Editing a nanobody against Csm2

The target is the CRISPR system Cms protein Csm2 from Coriobacteriia, possibly a single domain of it.

Target sequence: MAKKLVHMKLDDNLVLDEMNYADSAEKVMRRLSSERNKNNEAFCGLTTTKLRRLYSLVMNIYTKVGTLDDFEEHRTDLQYLKVKMAYEAGRDDSVKAFLSKTGLRELIGRIESYDQFILYCRYAESLVAYFKFYGGKE

Starting nanobody, numbered sequentially rather than by an antibody scheme: QVQLVESGGGLVQPGRSLRLSCAASGYILEFVQVAWYRQAPGKQRELVASIFVFGDTKYADSVKGRFTISRDNGKNTVYLQMNSLKPEDTAVYYCNVGVGRYWGQGTQVTVSS

The predicted pose of the binder on its target:
């Protein structure tokens, strides 16, 4: 029986799997690099400092989790991650727009397994890589 | 095609130092988290050190103060400087990128009197 690919679906426009997560991240980040907000800023006005903060929230959980048992121990941390990202979005319109357009916060609610958590982390890292690739500032 | 090549392992006496290297091709290490793991015979693979995209580092408690992870983006290489080596550090050391996706073949470190 063929092994089924780990996947997550946010909506009809964003379905992540082990084969496409980097391409999906690049497509989103290329678009954000060309779009401009009301202040004529790319990436929704997001800066390296703001992105570092969001990325750290994800990777702090990742470094604690090394096995399925570790993931189950830290499953409630995913709920707090969602809340922490909502807090950051509520106090910063650039973060709010970035999280909305990348799906980074909403995807947290789609994580049901360890393998899906790993896929989410790979997507997050890919967003960071393409932010730097497409010339994100500060 | 991603290739990771670890090097720098060997047999050393307790208290000595080694510097491990992880050289990458097909993957730019500047833009990703890079981690060193180790696996001793009969043990599970364990995280030793990580360096994150923005330069932050984390270490296992057993190696804090003795090991240092660093990155040379010009050479697309990550290093693990291992000082004050102990017999307990004996293991095969692996570098990893892609959040668990790509692994090197490993380099043996043996600390023995």
């Amino acid at each position: 029986m063929a092994k089924k690919l780990v996947h997550m679906k946010l909506d009809d426009n964003l379905v992540l799997d082990e084969m496409n997560y980097a391409d999906s991240a690049e497509k989103v980040m290329r678009r954000l690099s060309s779009e401009r907000n009301k202040n004529n800023e790319a990436f929704c006005g997001l800066t390296t400092t703001k992105l570092r903060r969001l990325y750290s929230l994800v990777m702090n959980i990742y470094t604690k989790v090394g096995t399925l048992d570790d993931f189950e121990e830290h499953r409630t941390d995913l709920q707090y991650l969602k809340v922490k990202m909502a807090y950051e979005a509520g106090r910063d319109d650039s973060v709010k727009a970035f999280l909305s357009k990348t799906g980074l916060r909403e995807l947290i609610g789609r994580i049901e397994s360890y393998d899906q958590f790993i896929l989410y982390c790979r997507y997050a890292e890919s967003l960071v890589a393409y932010f730097k690739f497409y010339g994100g500032k500060e | 095609q991603v290739q990771l090549v670890e090097s720098g392992g060997g047999l050393v006496q307790p208290g000595r130092s080694l510097r491990l290297s992880c050289a990458a091709s097909g993957y730019i290490l500047e833009f990703v988290q890079v981690a060193w793991y180790r696996q001793a015979p009969g043990k599970q693979r364990e995280l030793v050190a990580s360096i994150f995209v923005f330069g932050d580092t984390k270490y296992a408690d057993s190696v804090k103060g003795r090991f240092t992870i660093s990155r040379d983006n010009g050479k697309n290489t990550v290093y693990l400087q291992m000082n004050s080596l102990k017999p307990e550090d004996t293991a095969v050391y692996y570098c990893n990128v892609g959040v668990g996706r790509y692994w090197g073949q490993g380099t043996q470190v043996t600390v023995s009197s």

Every structure and binding outcome here comes from prediction, and none is measured.

Step 1. The binder's F54, in CDR2, lies against target T48, L51, R52, Y55 and V128. Its V99, in CDR3, meets target Y62, I118, C121 and R122, with a backbone hydrogen bond to R122. What does F54H+V99I do?

Result: Computed binding goes down, and the starting design stays. The variant cannot be placed reliably. Histidine may be too polar for the patch around position 54, but either edit could be responsible.

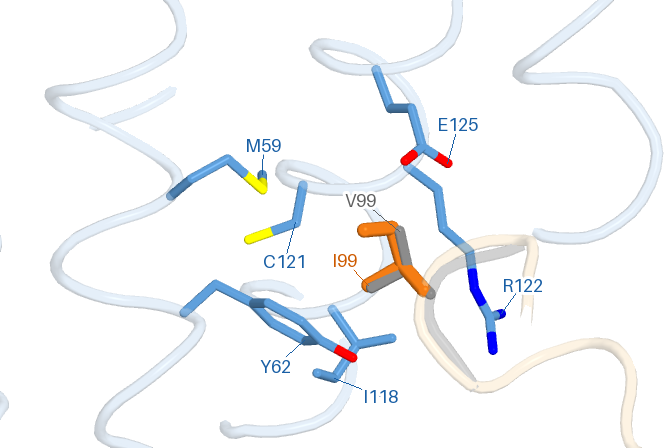
V99I near target Y62, I118, C121 and R122, with the old side chain gray, the new one orange and target residues blue. Throughout, dashed lines are the polar contacts of just the one model drawn; only those that persist from model to model count as bonds in the text.

Step 2. In CDR1, the binder's F31 rests on target A129 and K132. How does F31L fare?

Result: It ranks about the same and is not kept. Leucine only grazes target E125, A129 and K132, which suggests that the ring's closer contact contributes little.

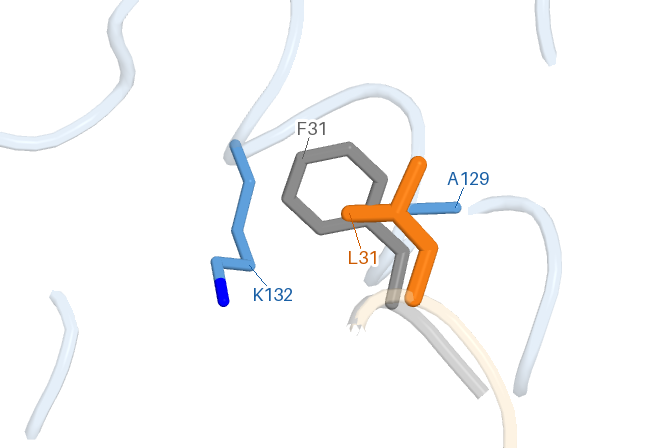
F31L beside target A129 and K132.

Step 3. The binder's V32, in CDR1, leans on target E125, while G100, in CDR3, brushes target Y62 and R122. What comes of V32Y+G100T?

Result: Computed binding is essentially unchanged, and neither edit is kept. Y32 still meets target E125, and T100 makes a backbone hydrogen bond to target Y62. The binder shifts: its E30, Q33 and F52 gain contact with target K132, Y55 and R52, respectively, but Q33 loses its backbone bond to target E125 and F52 leaves target M59 and T63. These changes may cancel out.

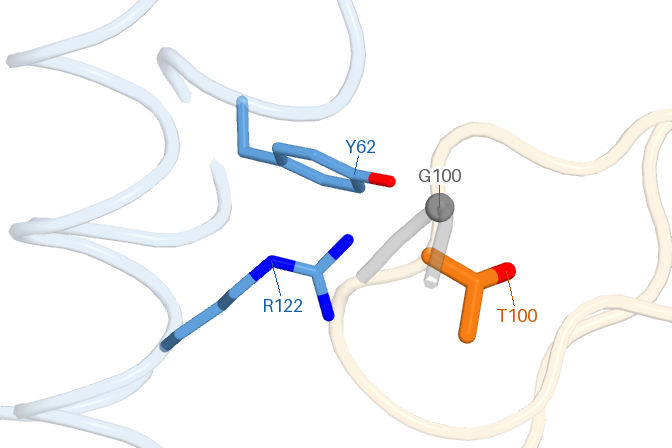
G100T beside target Y62 and R122.

Step 4. The binder's V99 sits among target Y62, I118, C121 and R122 and has a backbone bond to R122. What happens with V99P?

Result: The variant ranks worse and is dropped. Its position on the target is uncertain. Proline restricts the backbone and lacks an amide hydrogen, so it may distort this part of CDR3.

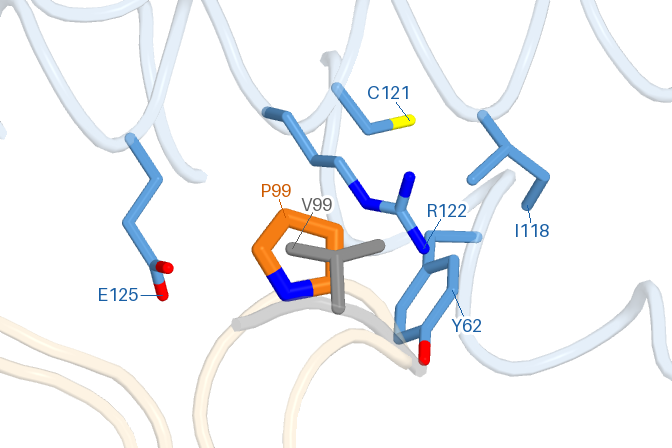
V99P laid onto the earlier pose, near target Y62, I118, C121 and R122.

Step 5. In CDR2, the binder's V53 contacts target Y55 and V128. What is the effect of V53F?

Result: This is a poorer predicted binder, so valine stays. No dependable arrangement emerges, and one possibility is that the ring is too bulky for the space.

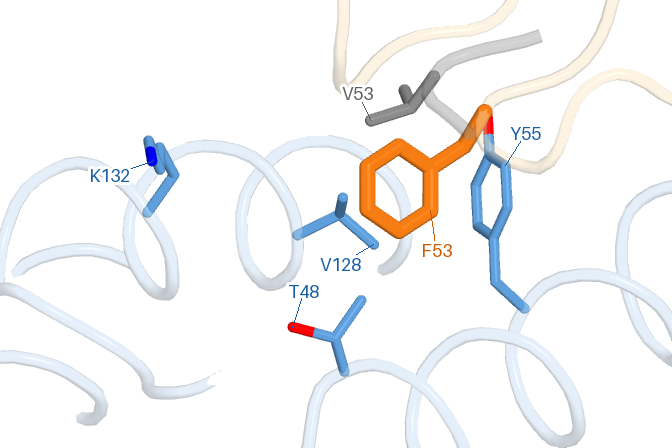
V53F with target T48, Y55, V128 and K132.

Step 6. The binder's V32 touches target E125. Its R101, in CDR3, hydrogen-bonds to the backbone of target E18 and lies near target R122. How does V32T+R101E compare?

Result: Computed binding goes up, making this the best design so far. T32 hydrogen-bonds to target E125, while E101 hydrogen-bonds to target Y21 and rests against R122. The binder's Q33 also gains contact with target Y62. Threonine offers the carboxylate a hydroxyl at about valine's size, and removing arginine probably eases repulsion from R122. Their contributions cannot be separated.

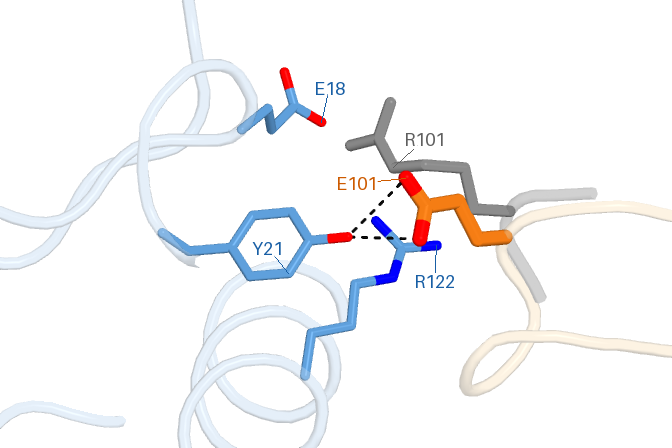
R101E with target E18, Y21 and R122.

Step 7. The binder's V53 now touches target Y55, E125 and V128. What does V53I change?

Result: The ranking holds about level, and valine is retained. Isoleucine meets the same residues, so its extra carbon seems to fit without adding anything useful.

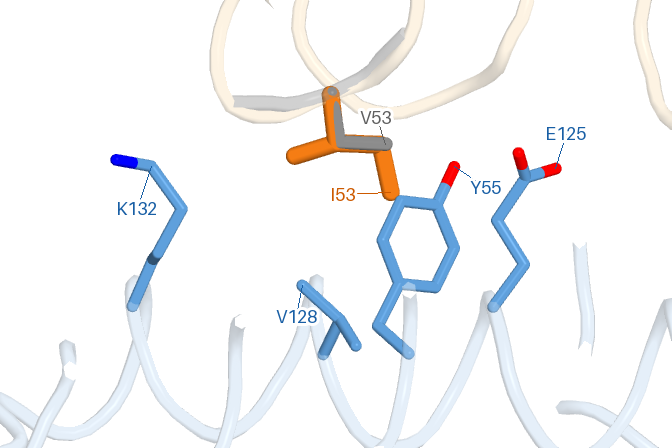
V53I with target Y55, E125, V128 and K132.

Step 8. The binder's F52, in CDR2, lies along a target helix at Y55, M59 and T63. What follows from F52W?

Result: The variant is a better predicted binder, and F52W joins T32 and E101. Tryptophan keeps those contacts and adds target S56 and N60. Its broader ring system likely covers the helix face more fully.

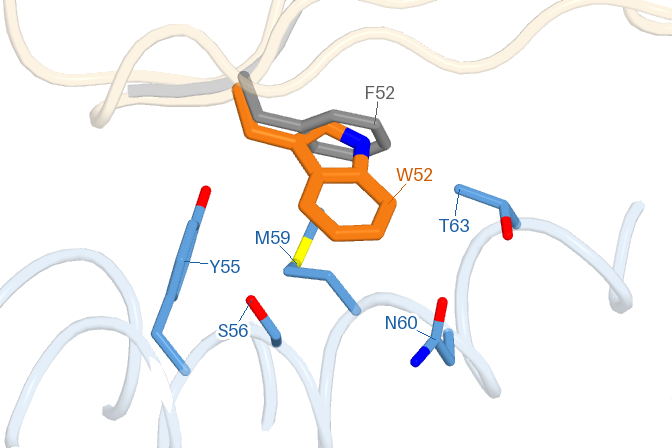
F52W with target Y55, S56, M59, N60 and T63.

Step 9. In the best design so far, CDR3's G98 skims target Y62 and E125, and G100 has a backbone hydrogen bond to Y62. What about G98E+G100F?

Result: It ranks far worse and is discarded, with no trustworthy placement to inspect. Replacing both glycines may crowd or reshape the loop, and the new glutamate could repel target E125.

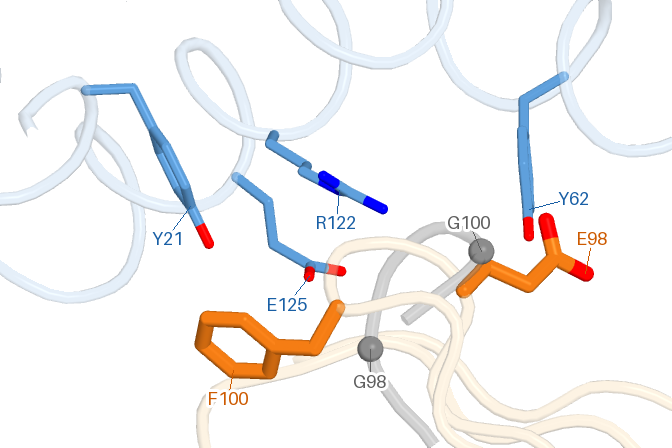
G98E+G100F laid onto the earlier pose, with target Y21, Y62, R122 and E125.

Step 10. The binder's Q33, in CDR1, contacts target M59 and Y62 and makes a backbone hydrogen bond to E125. How does Q33R do?

Result: Computed binding goes down sharply, so glutamine stays. The modelled complex is unreliable, but a long, charged side chain plausibly fits badly against the target's methionine and tyrosine.

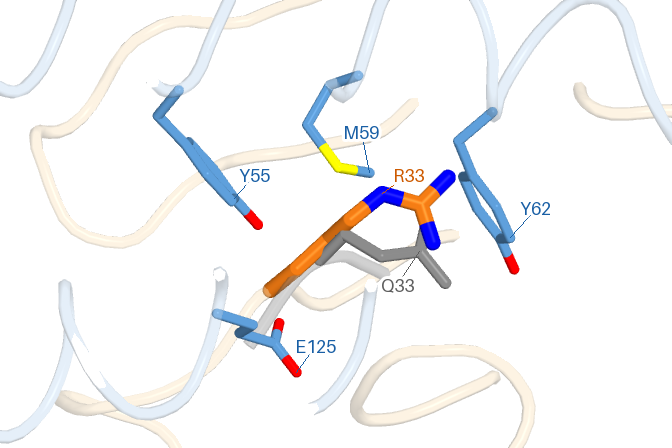
Q33R with target Y55, M59, Y62 and E125.

Step 11. The binder's V99 still sits against target Y62, I118, C121 and R122, with its backbone bond to R122. Where does V99F rank?

Result: It ranks far better and becomes the best design so far. F99 touches the same residues and also reaches target M59 and E125. The backbone bond to R122 now comes from the binder's G98. Meanwhile, binder Q33 loses its contact with target Y62, G100 its bond to Y62, and W52 its contact with target Y55. The ring appears to fill a largely nonpolar hollow well enough to outweigh these losses.

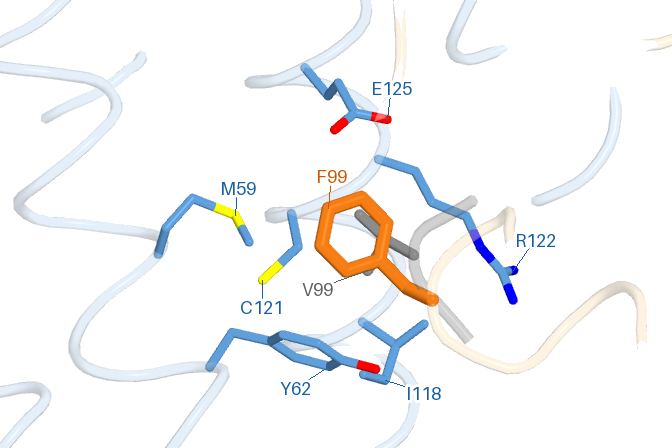
V99F with target M59, Y62, I118, C121, R122 and E125.

Step 12. The binder's F31 touches target A129 and K132, and its F99 nestles among target M59, Y62, I118, C121, R122 and E125. What does F31Y+F99R bring?

Result: This is a much poorer predicted binder and is not kept. Its pose is unresolved. Since position 31 tolerates leucine, suspicion falls mainly on arginine, which would bring positive charge to a greasy site beside target R122, though neither edit is tested alone.

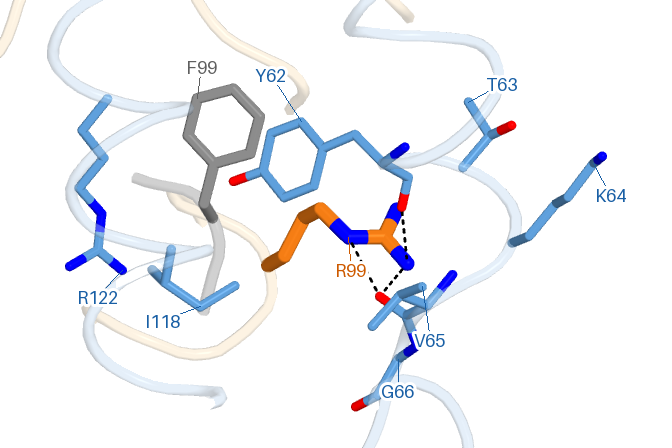
F99R with target residues including Y62, T63, I118 and R122.

Step 13. In CDR2, the binder's S50 just reaches target T63, while F99 occupies the hollow by target M59, Y62 and I118. What is the outcome of S50L+F99D?

Result: Computed binding goes far down, and both edits are dropped. The prediction settles on no clear pose. Aspartate would give up the ring's contacts and be costly to bury, and leucine at 50 may contribute too.

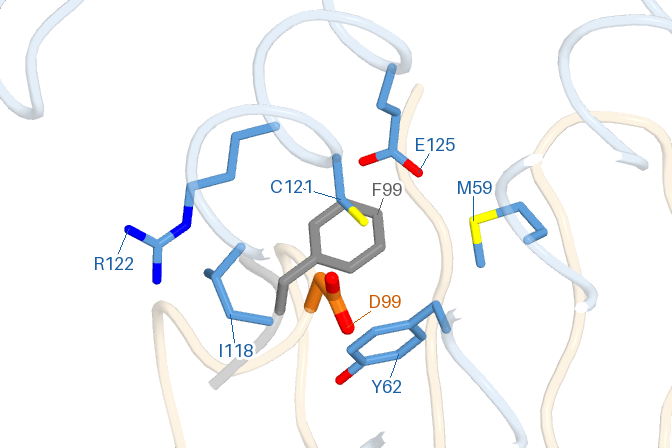
F99D laid onto the earlier pose, near target M59, Y62, I118 and E125.

Step 14. The binder's T32 hydrogen-bonds to target E125, and its S50 lightly contacts target T63. How does T32S+S50D turn out?

Result: The pair ranks worse and is set aside. S32 keeps the bond, and D50 only brushes target Y62 and T63. These contacts do not explain the decline.

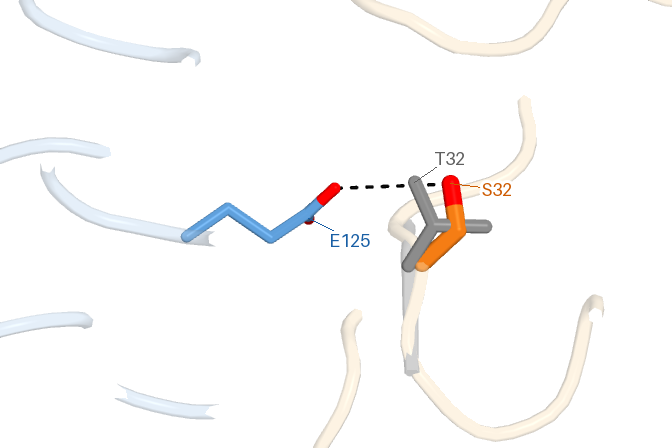
T32S beside target E125.

Step 15. The binder's E30, in CDR1, forms a salt bridge with target K132, and its F54 covers target T48, L51, R52, Y55 and V128. What happens with E30L+F54W?

Result: Computed binding goes down, so neither edit is carried forward. W54 keeps the same neighbors and adds a backbone hydrogen bond to target R52, but L30 finds no lasting contact. Losing the salt bridge may be the cost, although tryptophan could also fit less comfortably.

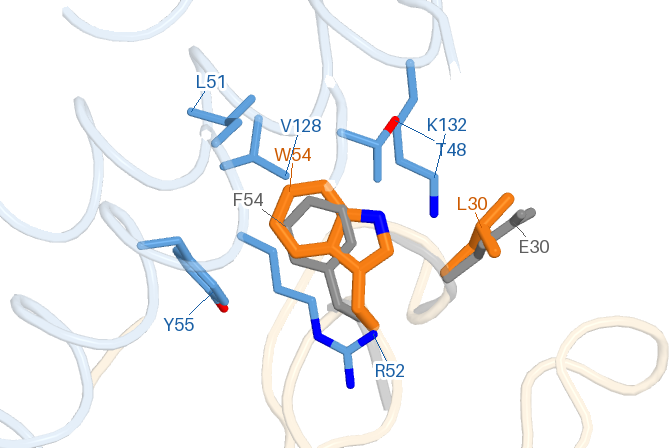
E30L+F54W with target T48, L51, R52, Y55, V128 and K132.

Step 16. The binder's G98 has a backbone bond to target R122, and its F99 lies against that residue and target M59, Y62, I118, C121 and E125. What does G98D+F99K do?

Result: It ranks far worse, leaving the best design so far unchanged. The binder has no reliable placement. As with the other paired edits that put a charge at 99, losing the nonpolar ring is a likely cause, but D98 may share the blame.

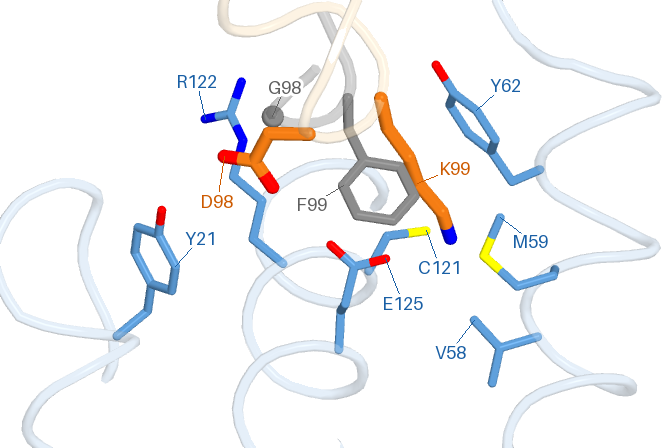
G98D+F99K laid onto the earlier pose, near target Y21, M59, Y62, R122 and E125.

Step 17. The binder's G98 and E101 both meet target R122, through a backbone bond and close contact, respectively. How does G98N+E101G fare?

Result: It is a better predicted binder, and both edits are kept. N98 retains the backbone bond, lies against R122 and hydrogen-bonds to target Y21, while G101 scarcely reaches R122. The neutral amide may more than replace the glutamate's contact, or glycine may help the loop settle. Neither edit can be credited alone.

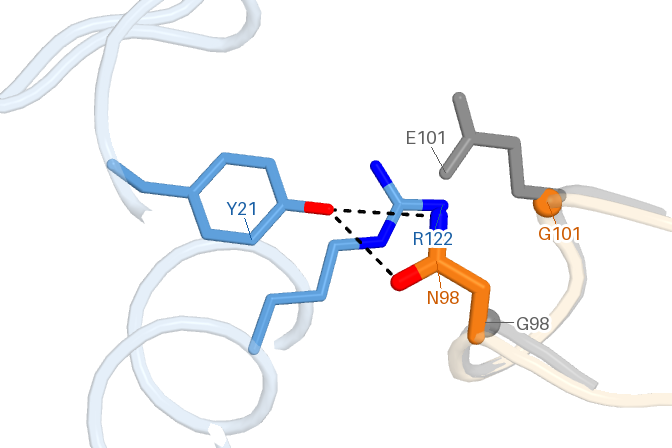
G98N+E101G with target Y21 and R122.

Step 18. In CDR2, the binder's D56 forms a salt bridge with target R52. What is the effect of D56Y?

Result: Computed binding goes down, and aspartate stays. Tyrosine makes no consistent contact with the target, so the charge pair is probably lost with nothing in return.

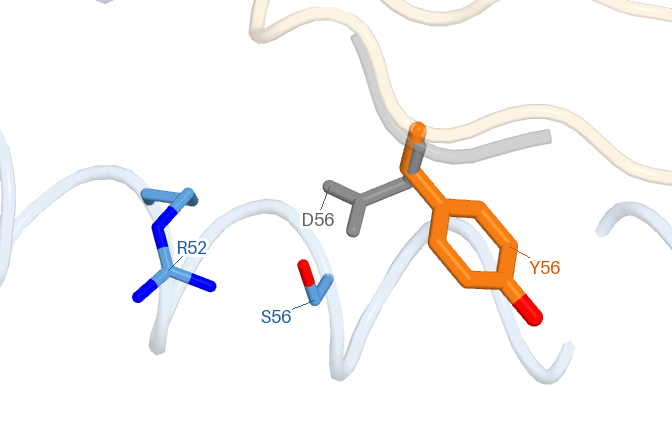
D56Y beside target R52 and S56.

The best design overall carries V32T+F52W+G98N+V99F+R101G. It ranks far better than the start, and its interface is predicted with confidence.

Final sequence: QVQLVESGGGLVQPGRSLRLSCAASGYILEFTQVAWYRQAPGKQRELVASIWVFGDTKYADSVKGRFTISRDNGKNTVYLQMNSLKPEDTAVYYCNVNFGGYWGQGTQVTVSS

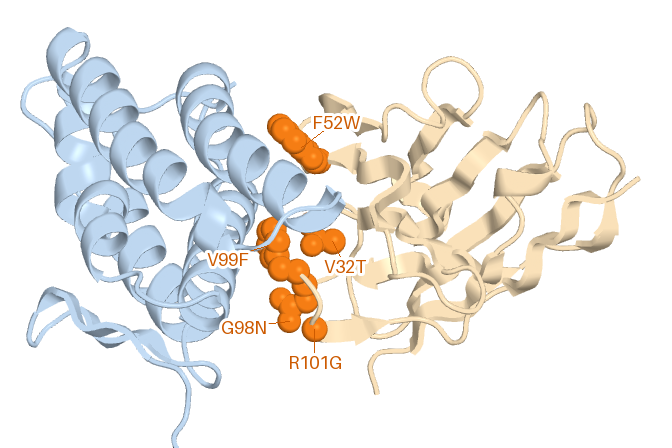
The whole final complex, with the target pale blue, the binder pale orange and side chains that differ from the start as orange spheres.

What does this target want from a binder? The predictions favor large aromatic side chains at selected positions against its helices. The clearest cases, each tested alone, are the binder's F99 in the hollow by target M59, Y62, I118 and C121, and its W52 along target S56, M59, N60 and T63. The binder's F54 covers the patch around target L51 and Y55, while position 53 suits valine or isoleucine. Binder Q33 meets target M59 and E125, and position 31 accepts phenylalanine or leucine. From the framework, Y37 hydrogen-bonds to target Y62 and L47 touches target T63.

Around these contacts, the favored design has neutral hydrogen-bonding side chains: T32 for target E125 and N98 for target Y21, though each arrives with an edit at 101. The predictions also favor keeping the binder's D56 opposite target R52, and probably E30 opposite target K132.

They disfavor proline at binder position 99, phenylalanine at 53 and arginine at 33. On the less direct evidence of paired edits, they also argue against either charge at 99, an acid at 98 and a positive charge at 101 beside target R122.